A glutamate on one of the target's helices sits at the heart of the binding site, with leucines nearby and an acidic loop close at hand. The target is an SRPBCC domain-containing protein from Desulfofustis sp., and the binder is a nanobody.

Target sequence: MIKEFTLTLPLGLEQSYELVRKSGDQIMSWGAHRVTPEDYYLEWKQSFWSLSGTTLISVTLVAMSEGETKVTAMIHKPMQLFDPVGICYRVFSKLEKSIQKNLSQLGS

Starting nanobody: QVQLVESGGGLVQAGGSLRLSCAASERLSSNYRMGWFRQAPGKEREFVAAISLFLGTTDYADSVKGRFTISRDNNKNTISLQMNSLKPEDTAVYYCAAGKSGRRYREPESYDHWGQGTQVTVSS

Backbone model:
């Protein structure tokens, strides 16, 4: 099962990439899985130890305009057909909250 | 034009430490990355370490991980390279660099500004 979520950052592509990487790396249950420097692509794996199994989080960043970046998160649960408790949304929400916290700290 | 000036090079025995500094002539914007490269005689210039001026994210060449630490001075136009557990193979001219290098910051061609270099010599 794959669920897609999007958000827009008021930052250029390079700064958005650094912010999102920091934000995901700060999530305790997430291990870095792969970083592809040339593709503006990030991957994490949520703990295999959980009863819900392994969740893969992949993020792609694309510039929309100068100072504006689209962030597309793909939440992947390969062993499930559907998500009756909204696990994919909850996984994305962890990333979104981390991003918003770090983004708000730039404005201080 | 931005000018970069390195300092702190010298002669040190193996196992010793040195701290390099690089001062920029003016404040660089947060979309810059600064870094250190080195070049030994007869070798190509190689990446040592880099730091983002946005969030301070660092990266290191494998050969220096755990021994070298790049840092920046808050509110200053200066970065530093703390070099510990030095080895003879660390002998080189060390160059400070700055640029809007994106994710190809390990490549020297991605940097627009370079210092004149400072010699580090590690004797056995």
């Amino acid at each position: 099962m794959i669920k897609e979520f999007t958000l827009t950052l008021p930052l250029g592509l390079e700064q958005s990439y650094e912010l999102v990487r920091k934000s995901g790396d700060q999530i305790m249950s997430w291990g870095a899985h792969r970083v592809t420097p040339e593709d503006y692509y990030l991957e994490w794996k949520q703990s295999f130890w959980s009863l819900s199994g392994t969740t893969l989080i992949s993020v792609t960043l694309v510039a929309m305009s100068e100072g504006e970046t689209k962030v597309t998160a793909m939440i992947h649960k390969p062993m499930q057909l559907f998500d009756p408790v909204g696990i994919c949304y909850r996984v994305f929400s962890k990333l979104e909250k981390s991003i918003q916290k770090n983004l708000s700290q730039l404005g201080s | 034009q931005v000018q970069l000036v390195e300092s702190g090079g010298g002669l040190v025995q193996a196992g010793g430490s040195l701290r390099l500094s690089c001062a920029a002539s003016e404040r660089l914007s947060s979309n810059y990355r600064m870094g250190w490269f080195r070049q030994a005689p007869g070798k190509e210039r190689e990446f040592v370490a880099a730091i983002s001026l946005f969030l301070g994210t660092t990266d290191y060449a494998d050969s220096v991980k755990g021994r070298f630490t790049i840092s920046r001075d808050n509110n200053k136009n200066t970065i530093s390279l703390q070099m510990n557990s030095l080895k003879p193979e660390d002998t080189a001219v060390y160059y400070c660099a700055a640029g809007k290098s994106g994710r190809r910051y390990r490549e020297p061609e991605s940097y627009d500004h370079w210092g004149q270099g400072t010699q580090v010599t590690v004797s056995s």

That glutamate is Glu18, with residues numbered sequentially along each chain rather than by an antibody scheme. At the start, the binder's CDR2 gathers around it, CDR1 reaches the target's Gln15, and CDR3 meets the target loop from Thr36 to Tyr40. Every structure and outcome here is a computed prediction, untested by experiment. Each variant carries a mutation in the binder and is compared with the baseline, the best design up to that point.

Q: Does changing asparagine 31 to phenylalanine leave the target bound more firmly than the baseline does?

A: No, less firmly, as predicted. Asn31 in CDR1 only grazes the target's Gln15, and with phenylalanine the binder cannot be placed reliably. A bulky ring may fit poorly at this polar edge.

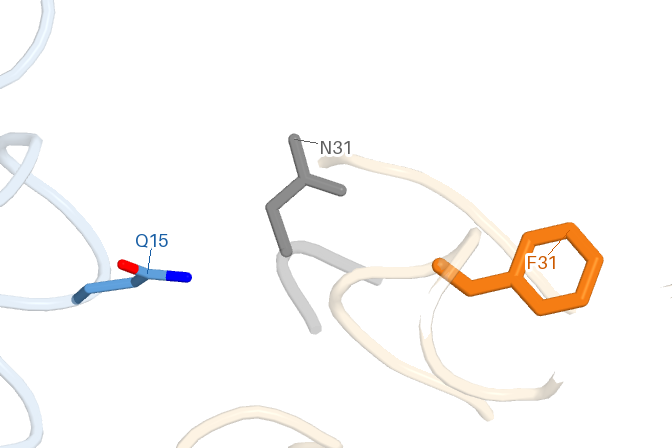
Asparagine 31 (old side chain, gray) to phenylalanine (new, orange), overlaid on the baseline pose near the target's Gln15 (blue). Each close-up shows one of several predicted models, with close polar atoms joined by dashes; the text counts only contacts that most of the models share.

Q: Would you expect leucine 55 to valine to destabilise the complex?

A: Yes, the modelled complex is likely destabilised. Leu55 in CDR2 lies against the target's Glu18 and Leu19, and its backbone hydrogen-bonds to Glu18. Valine yields no dependable pose, perhaps because it is shorter and branches next to the backbone.

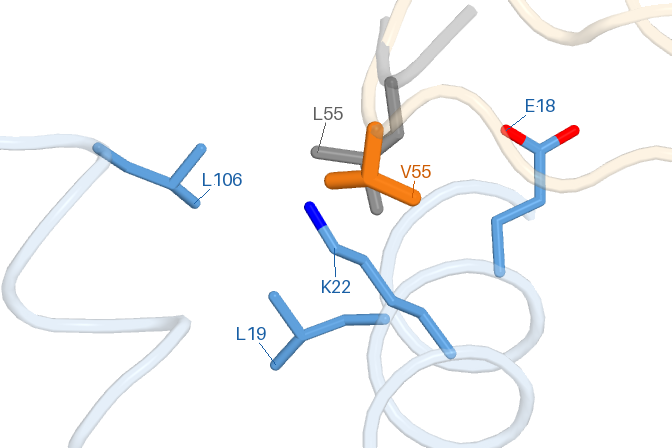
Leucine 55 to valine, with the target's Glu18, Leu19, Lys22 and Leu106.

Q: In which direction does phenylalanine 54 to histidine push binding?

A: Steeply downward, in the prediction. Phe54 in CDR2 nestles against the target's Leu11, Gln15, Glu18 and Leu106, while the histidine variant has no clear placement. A smaller, more polar ring probably suits those leucines poorly.

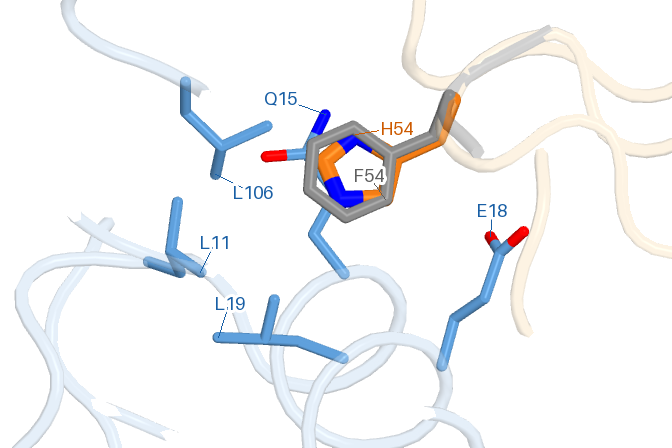
Phenylalanine 54 to histidine, overlaid on the baseline pose, with the target's Leu11, Gln15, Glu18 and Leu106.

Q: Does phenylalanine 54 to leucine reduce the binder's affinity?

A: Yes, predicted affinity falls sharply. Leucine is hydrophobic too, yet the way the binder sits becomes uncertain. The patch that Phe54 covers seems to need a broad, flat ring as well as a nonpolar surface.

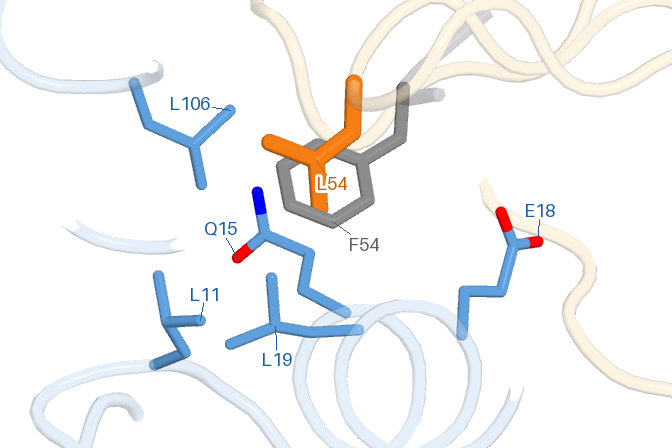
Phenylalanine 54 to leucine, with the target's Leu11, Gln15, Glu18 and Leu106.

Q: How would binding shift if the binder took on arginine 104 to leucine?

A: It is predicted to weaken. Arg104 in CDR3 forms a salt bridge with the target's Glu38, whereas leucine keeps no lasting contact. Losing a positive charge beside the acidic loop is the plausible cost.

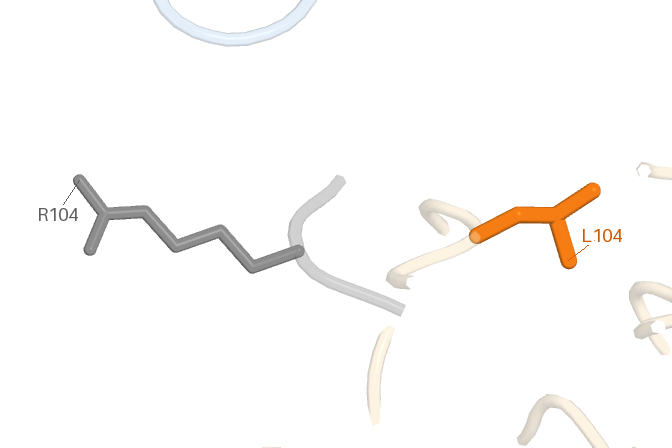
Arginine 104 to leucine, with the old binder overlaid on the new pose and no target residue near enough to draw.

Q: Briefly: leucine 55 to asparagine and binding?

A: The mutation is predicted to impair it severely. Leucine's packing on the target's Glu18 and Leu19 gives way to an unresolved pose. Asparagine is similar in size but polar, which suggests that nonpolar contact matters here.

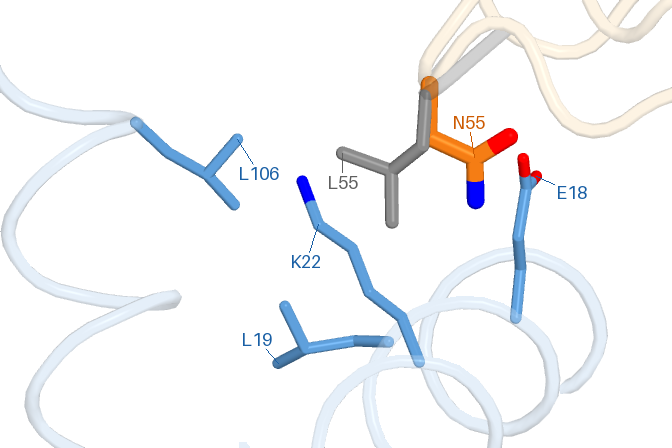
Leucine 55 to asparagine, overlaid on the baseline pose, with the target's Glu18, Leu19, Lys22 and Leu106.

Q: Is the target held more firmly after changing phenylalanine 54 to aspartate?

A: No, far less firmly, as computed. No convincing arrangement of the complex emerges. Aspartate removes the ring that covers the target's Leu11 and Leu106, and would bring a negative charge close to its Glu18, both probably unfavorable.

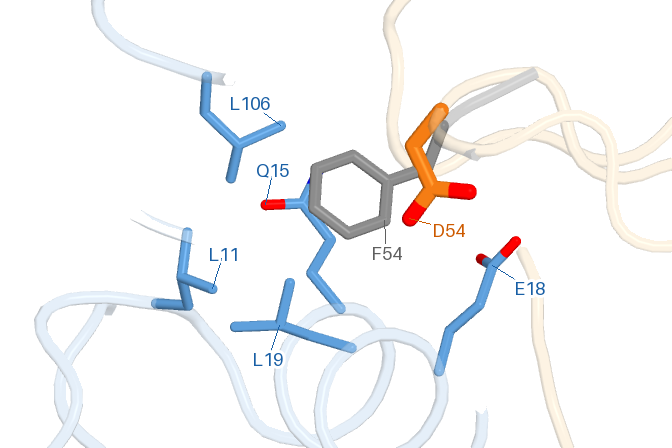
Phenylalanine 54 to aspartate, overlaid on the baseline pose, with the target's Leu11, Gln15, Glu18 and Leu106.

Q: Would you expect the binder's arginine 106 to leucine to destabilise the complex?

A: No, the modelled complex is likely stabilised, and this variant becomes the baseline. Neither side chain at this CDR3 position touches the target consistently, so the effect appears indirect, perhaps through the shape of the loop. Elsewhere, the binder's Thr57 now packs against the target's Arg21, its Asp59 forms a salt bridge with that arginine, and its Tyr105 meets the target's Pro37. Meanwhile the binder's Phe54 loses the target's Leu11, and its Arg103 loses a hydrogen bond to the Pro37 backbone.

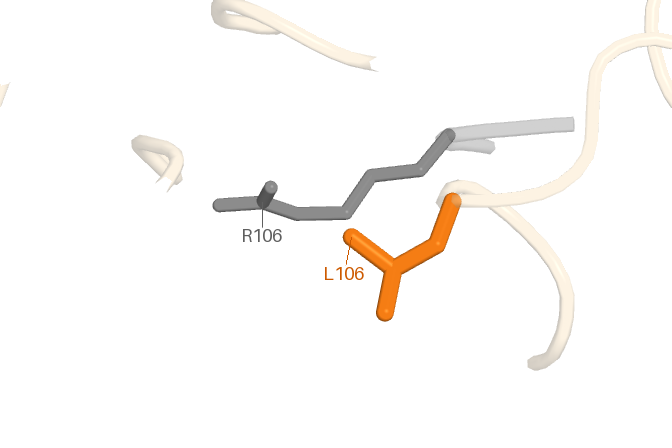
The binder's arginine 106 to leucine, with no target residue near enough to draw.

Q: In which direction does tyrosine 105 to valine push binding?

A: Downward, according to the prediction. Tyr105 in CDR3 rests on the target's Pro37, and valine makes no stable contact. Aromatic rings often stack well against proline, and valine is probably too short to reach it.

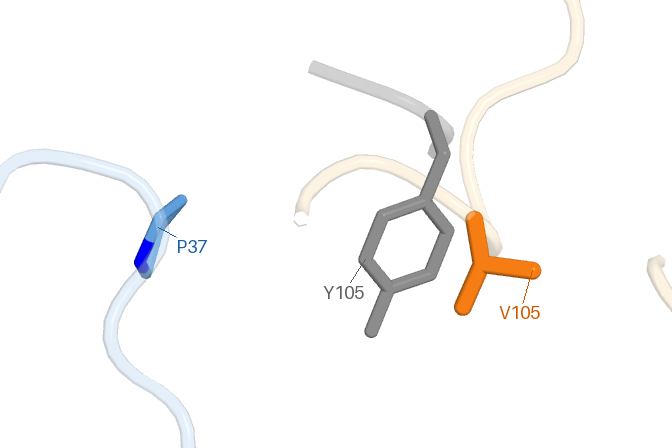
Tyrosine 105 to valine, with the target's Pro37.

Q: Does serine 101 to asparagine reduce the binder's affinity?

A: No, it raises predicted affinity, and the mutation joins leucine 106 in the baseline. Ser101 in CDR3 just brushes the target's Glu14, while asparagine lightly touches both Glu14 and Glu18. The binder's Arg103 gains a salt bridge with the target's Glu14 and packing on Tyr17, though it gives up a hydrogen bond to the Glu38 backbone. The longer polar side chain may suit these glutamates, but its contacts are faint, so the benefit could come from the rearrangement nearby.

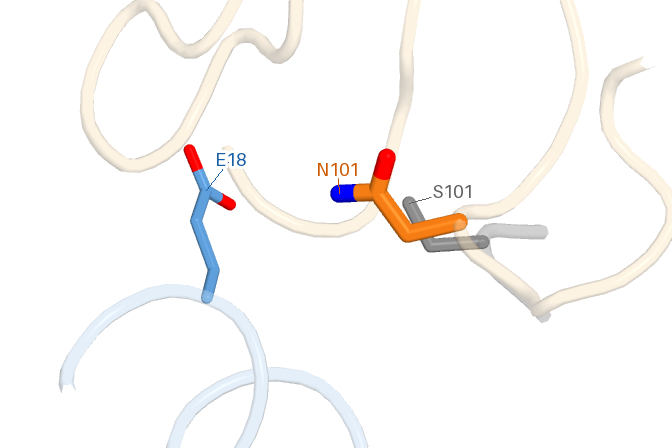
Serine 101 to asparagine, with the target's Glu18.

Q: How would binding shift if this baseline took on leucine 55 to valine?

A: It is expected to weaken greatly. Leu55 now lies against the target's Lys22 as well as Glu18 and Leu19, and valine again leaves the binder without a settled position. The shorter side chain probably cannot fill the same space.

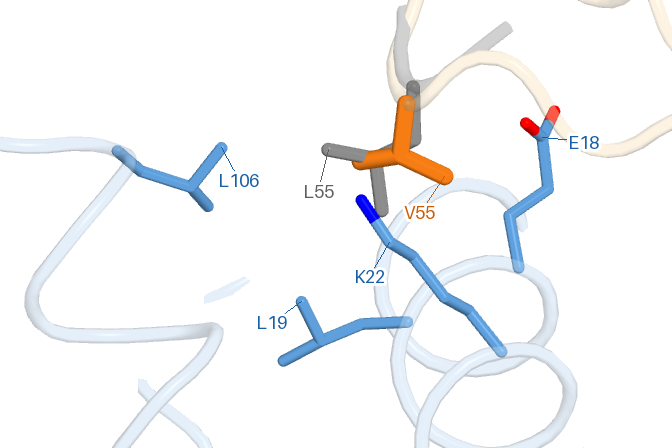
Leucine 55 to valine, with the target's Glu18, Leu19, Lys22 and Leu106.

Q: Briefly: aspartate 59 to glutamate and binding?

A: It impairs predicted binding. Both side chains at this CDR2 position form a salt bridge with the target's Arg21, so the contacts do not explain the loss. The longer, more flexible glutamate may simply cost more to hold in place.

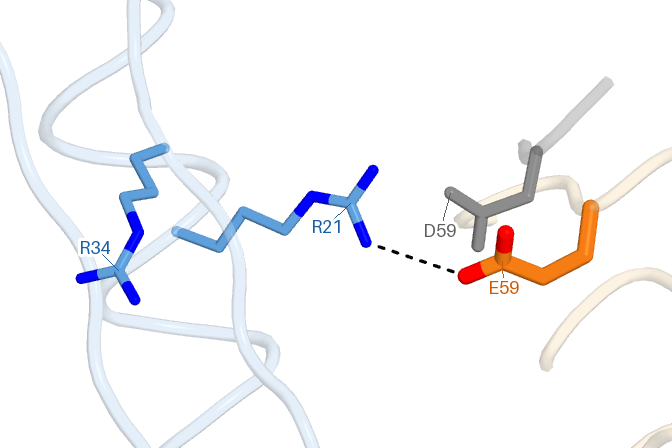
Aspartate 59 to glutamate, with the target's Arg21 and Arg34.

Q: Does threonine 57 to arginine leave the target bound more firmly?

A: No, much less firmly, in the model. Thr57 in CDR2 hydrogen-bonds to the target's Glu18 through both backbone and side chain, and packs against Glu18 and Arg21. With arginine, no trustworthy pose is found. A positive charge might seem a good partner for Glu18, but this one is bulky and would sit beside the target's own Arg21.

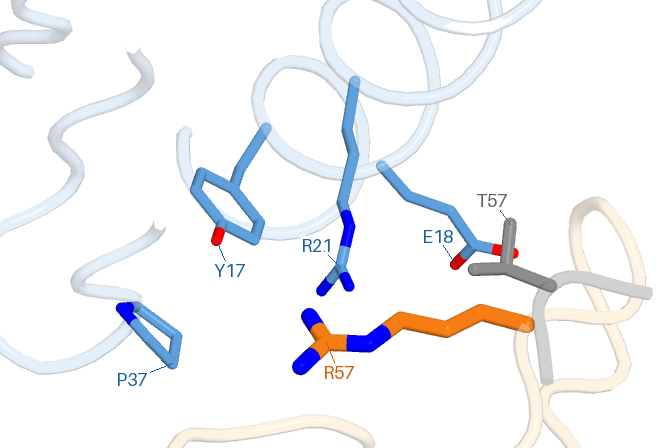
Threonine 57 to arginine, with the target's Tyr17, Glu18, Arg21 and Pro37.

Q: Would you expect leucine 55 to asparagine to destabilise the current complex?

A: Yes, it is predicted to be strongly destabilised. As before, the binder's placement becomes unclear. A polar amide seems a poor substitute for leucine against the target's Leu19 and the hydrocarbon stems of Glu18 and Lys22.

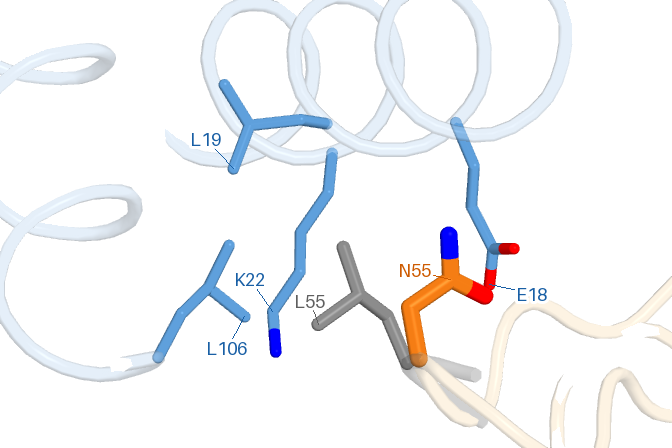
Leucine 55 to asparagine, overlaid on the baseline pose, with the target's Glu18, Leu19, Lys22 and Leu106.

Q: In which direction does phenylalanine 54 to tyrosine push binding?

A: Downward, as computed, though less steeply than the other replacements here. Tyrosine keeps the packing on the target's Gln15, Glu18 and Leu106, so no lost contact accounts for the drop. Its added hydroxyl may be awkward to accommodate near the leucines.

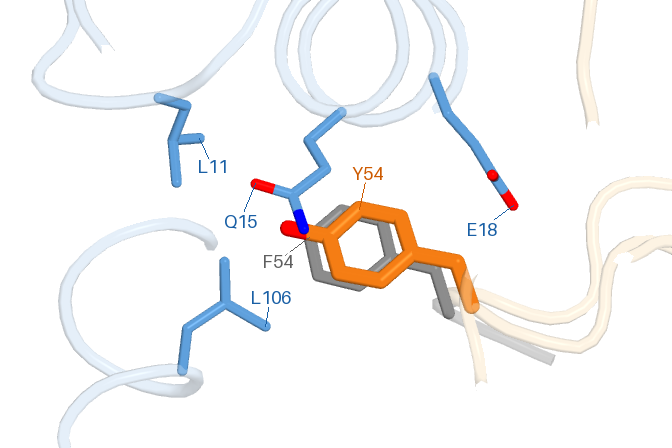
Phenylalanine 54 to tyrosine, with the target's Leu11, Gln15, Glu18 and Leu106.

Q: Does leucine 55 to isoleucine reduce the binder's affinity?

A: Yes, it reduces modelled affinity. Isoleucine retains the backbone hydrogen bond to the target's Glu18 and the packing on Glu18, Leu19 and Lys22, but the binder's Arg103 loses its salt bridge with the target's Glu14. Like valine, isoleucine branches next to the backbone, which may subtly alter how the binder sits.

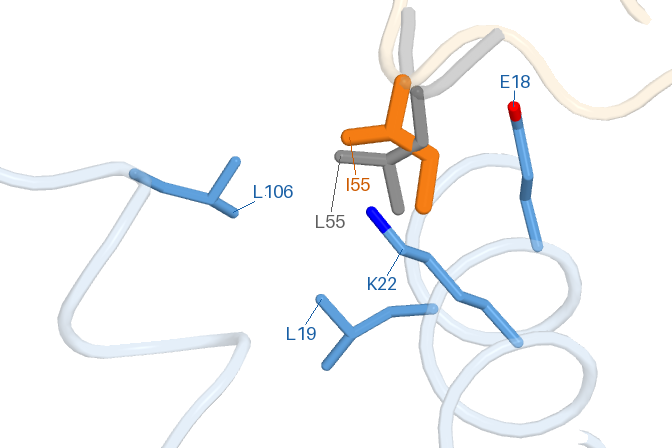
Leucine 55 to isoleucine, with the target's Glu18, Leu19, Lys22 and Leu106.

Q: How would binding shift if the binder took on serine 52 to glycine?

A: It is predicted to strengthen, and this variant becomes the baseline. Ser52 in CDR2 hydrogen-bonds to the target's Glu18, which glycine scarcely touches. However, the backbone of the binder's Phe54 gains a hydrogen bond to Glu18, its Ser30 gains one to the target's Gln15, and its Asn31 packs against the target's Glu14. The binder's Arg103 loses its salt bridge with Glu14 and its packing on the target's Tyr17 and Pro37. Removing the side chain may give Glu18 room to settle against the CDR2 backbone.

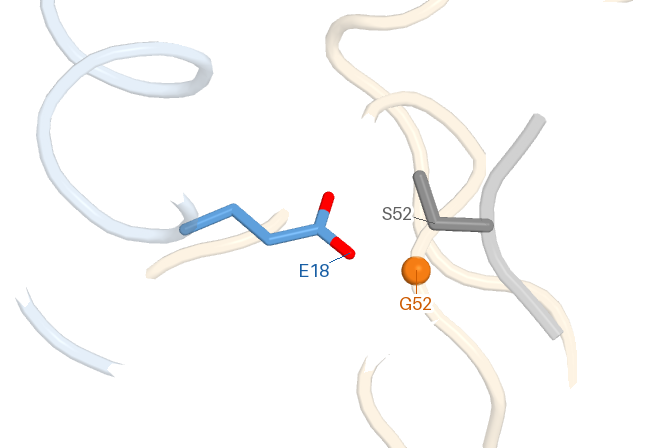
Serine 52 to glycine, with the target's Glu18.

Q: Briefly: glycine 52 to lysine and binding?

A: Predicted binding is badly impaired. Glycine sits with minimal contact beside the target's Glu18, and lysine gives no reliable pose. Despite its opposite charge, the long side chain probably crowds the space that Glu18 occupies.

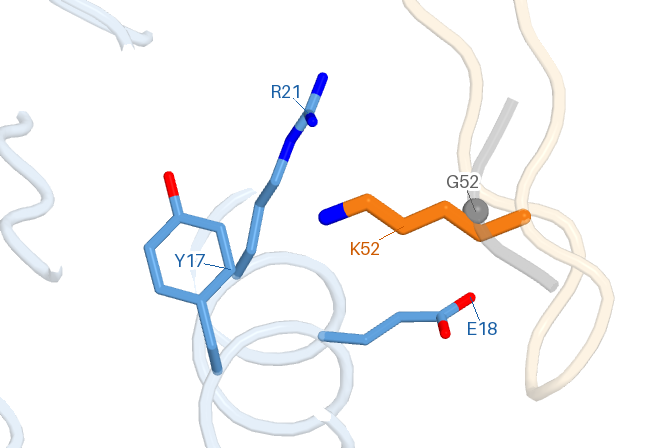
Glycine 52 to lysine, with the target's Tyr17, Glu18 and Arg21.

The best design overall carries arginine 106 to leucine, serine 101 to asparagine and serine 52 to glycine. It is predicted to bind far better than the starting nanobody, and its interface is modelled with confidence.

Final nanobody: QVQLVESGGGLVQAGGSLRLSCAASERLSSNYRMGWFRQAPGKEREFVAAIGLFLGTTDYADSVKGRFTISRDNNKNTISLQMNSLKPEDTAVYYCAAGKNGRRYLEPESYDHWGQGTQVTVSS

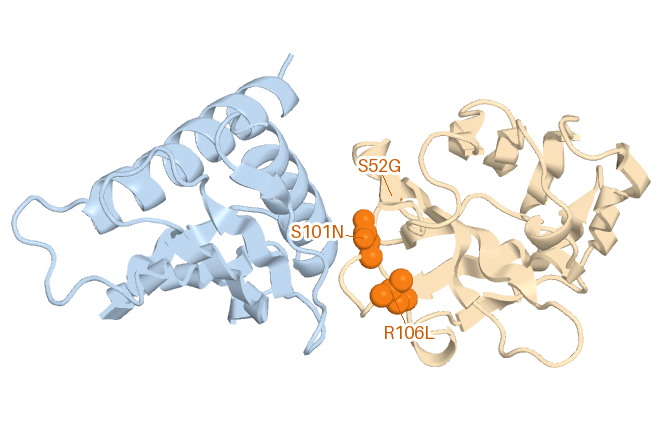
The whole final complex, with the target in pale blue, the binder in pale orange and the side chains that differ from the start as orange spheres.

The predictions favor a binder that cradles the target's Glu18. In the best design, the backbone of binder residues 54 to 57 hydrogen-bonds to it, helped by the side chains of Thr57 and Asn101, while glycine at 52 appears to leave room. Beside this cradle, they favor phenylalanine at 54 against the target's Leu11, Gln15 and Leu106, and leucine at 55 against its Leu19 and Lys22. Even close relatives fare worse at both positions.

Around that core, the predictions favor aspartate at 59 to pair with the target's Arg21, and positive charge in CDR3 facing the acidic loop, where the binder's Arg103 and Arg104 both end up forming salt bridges with the target's Asp39. They also prefer tyrosine to valine at 105, and leucine to arginine at 106, although the latter position makes no steady contact. They disfavor a bulky ring at 31, polar or smaller side chains at 54 and 55, loss of the charge at 104, and long positive side chains at 52 or 57, however tempting the nearby Glu18 makes them look.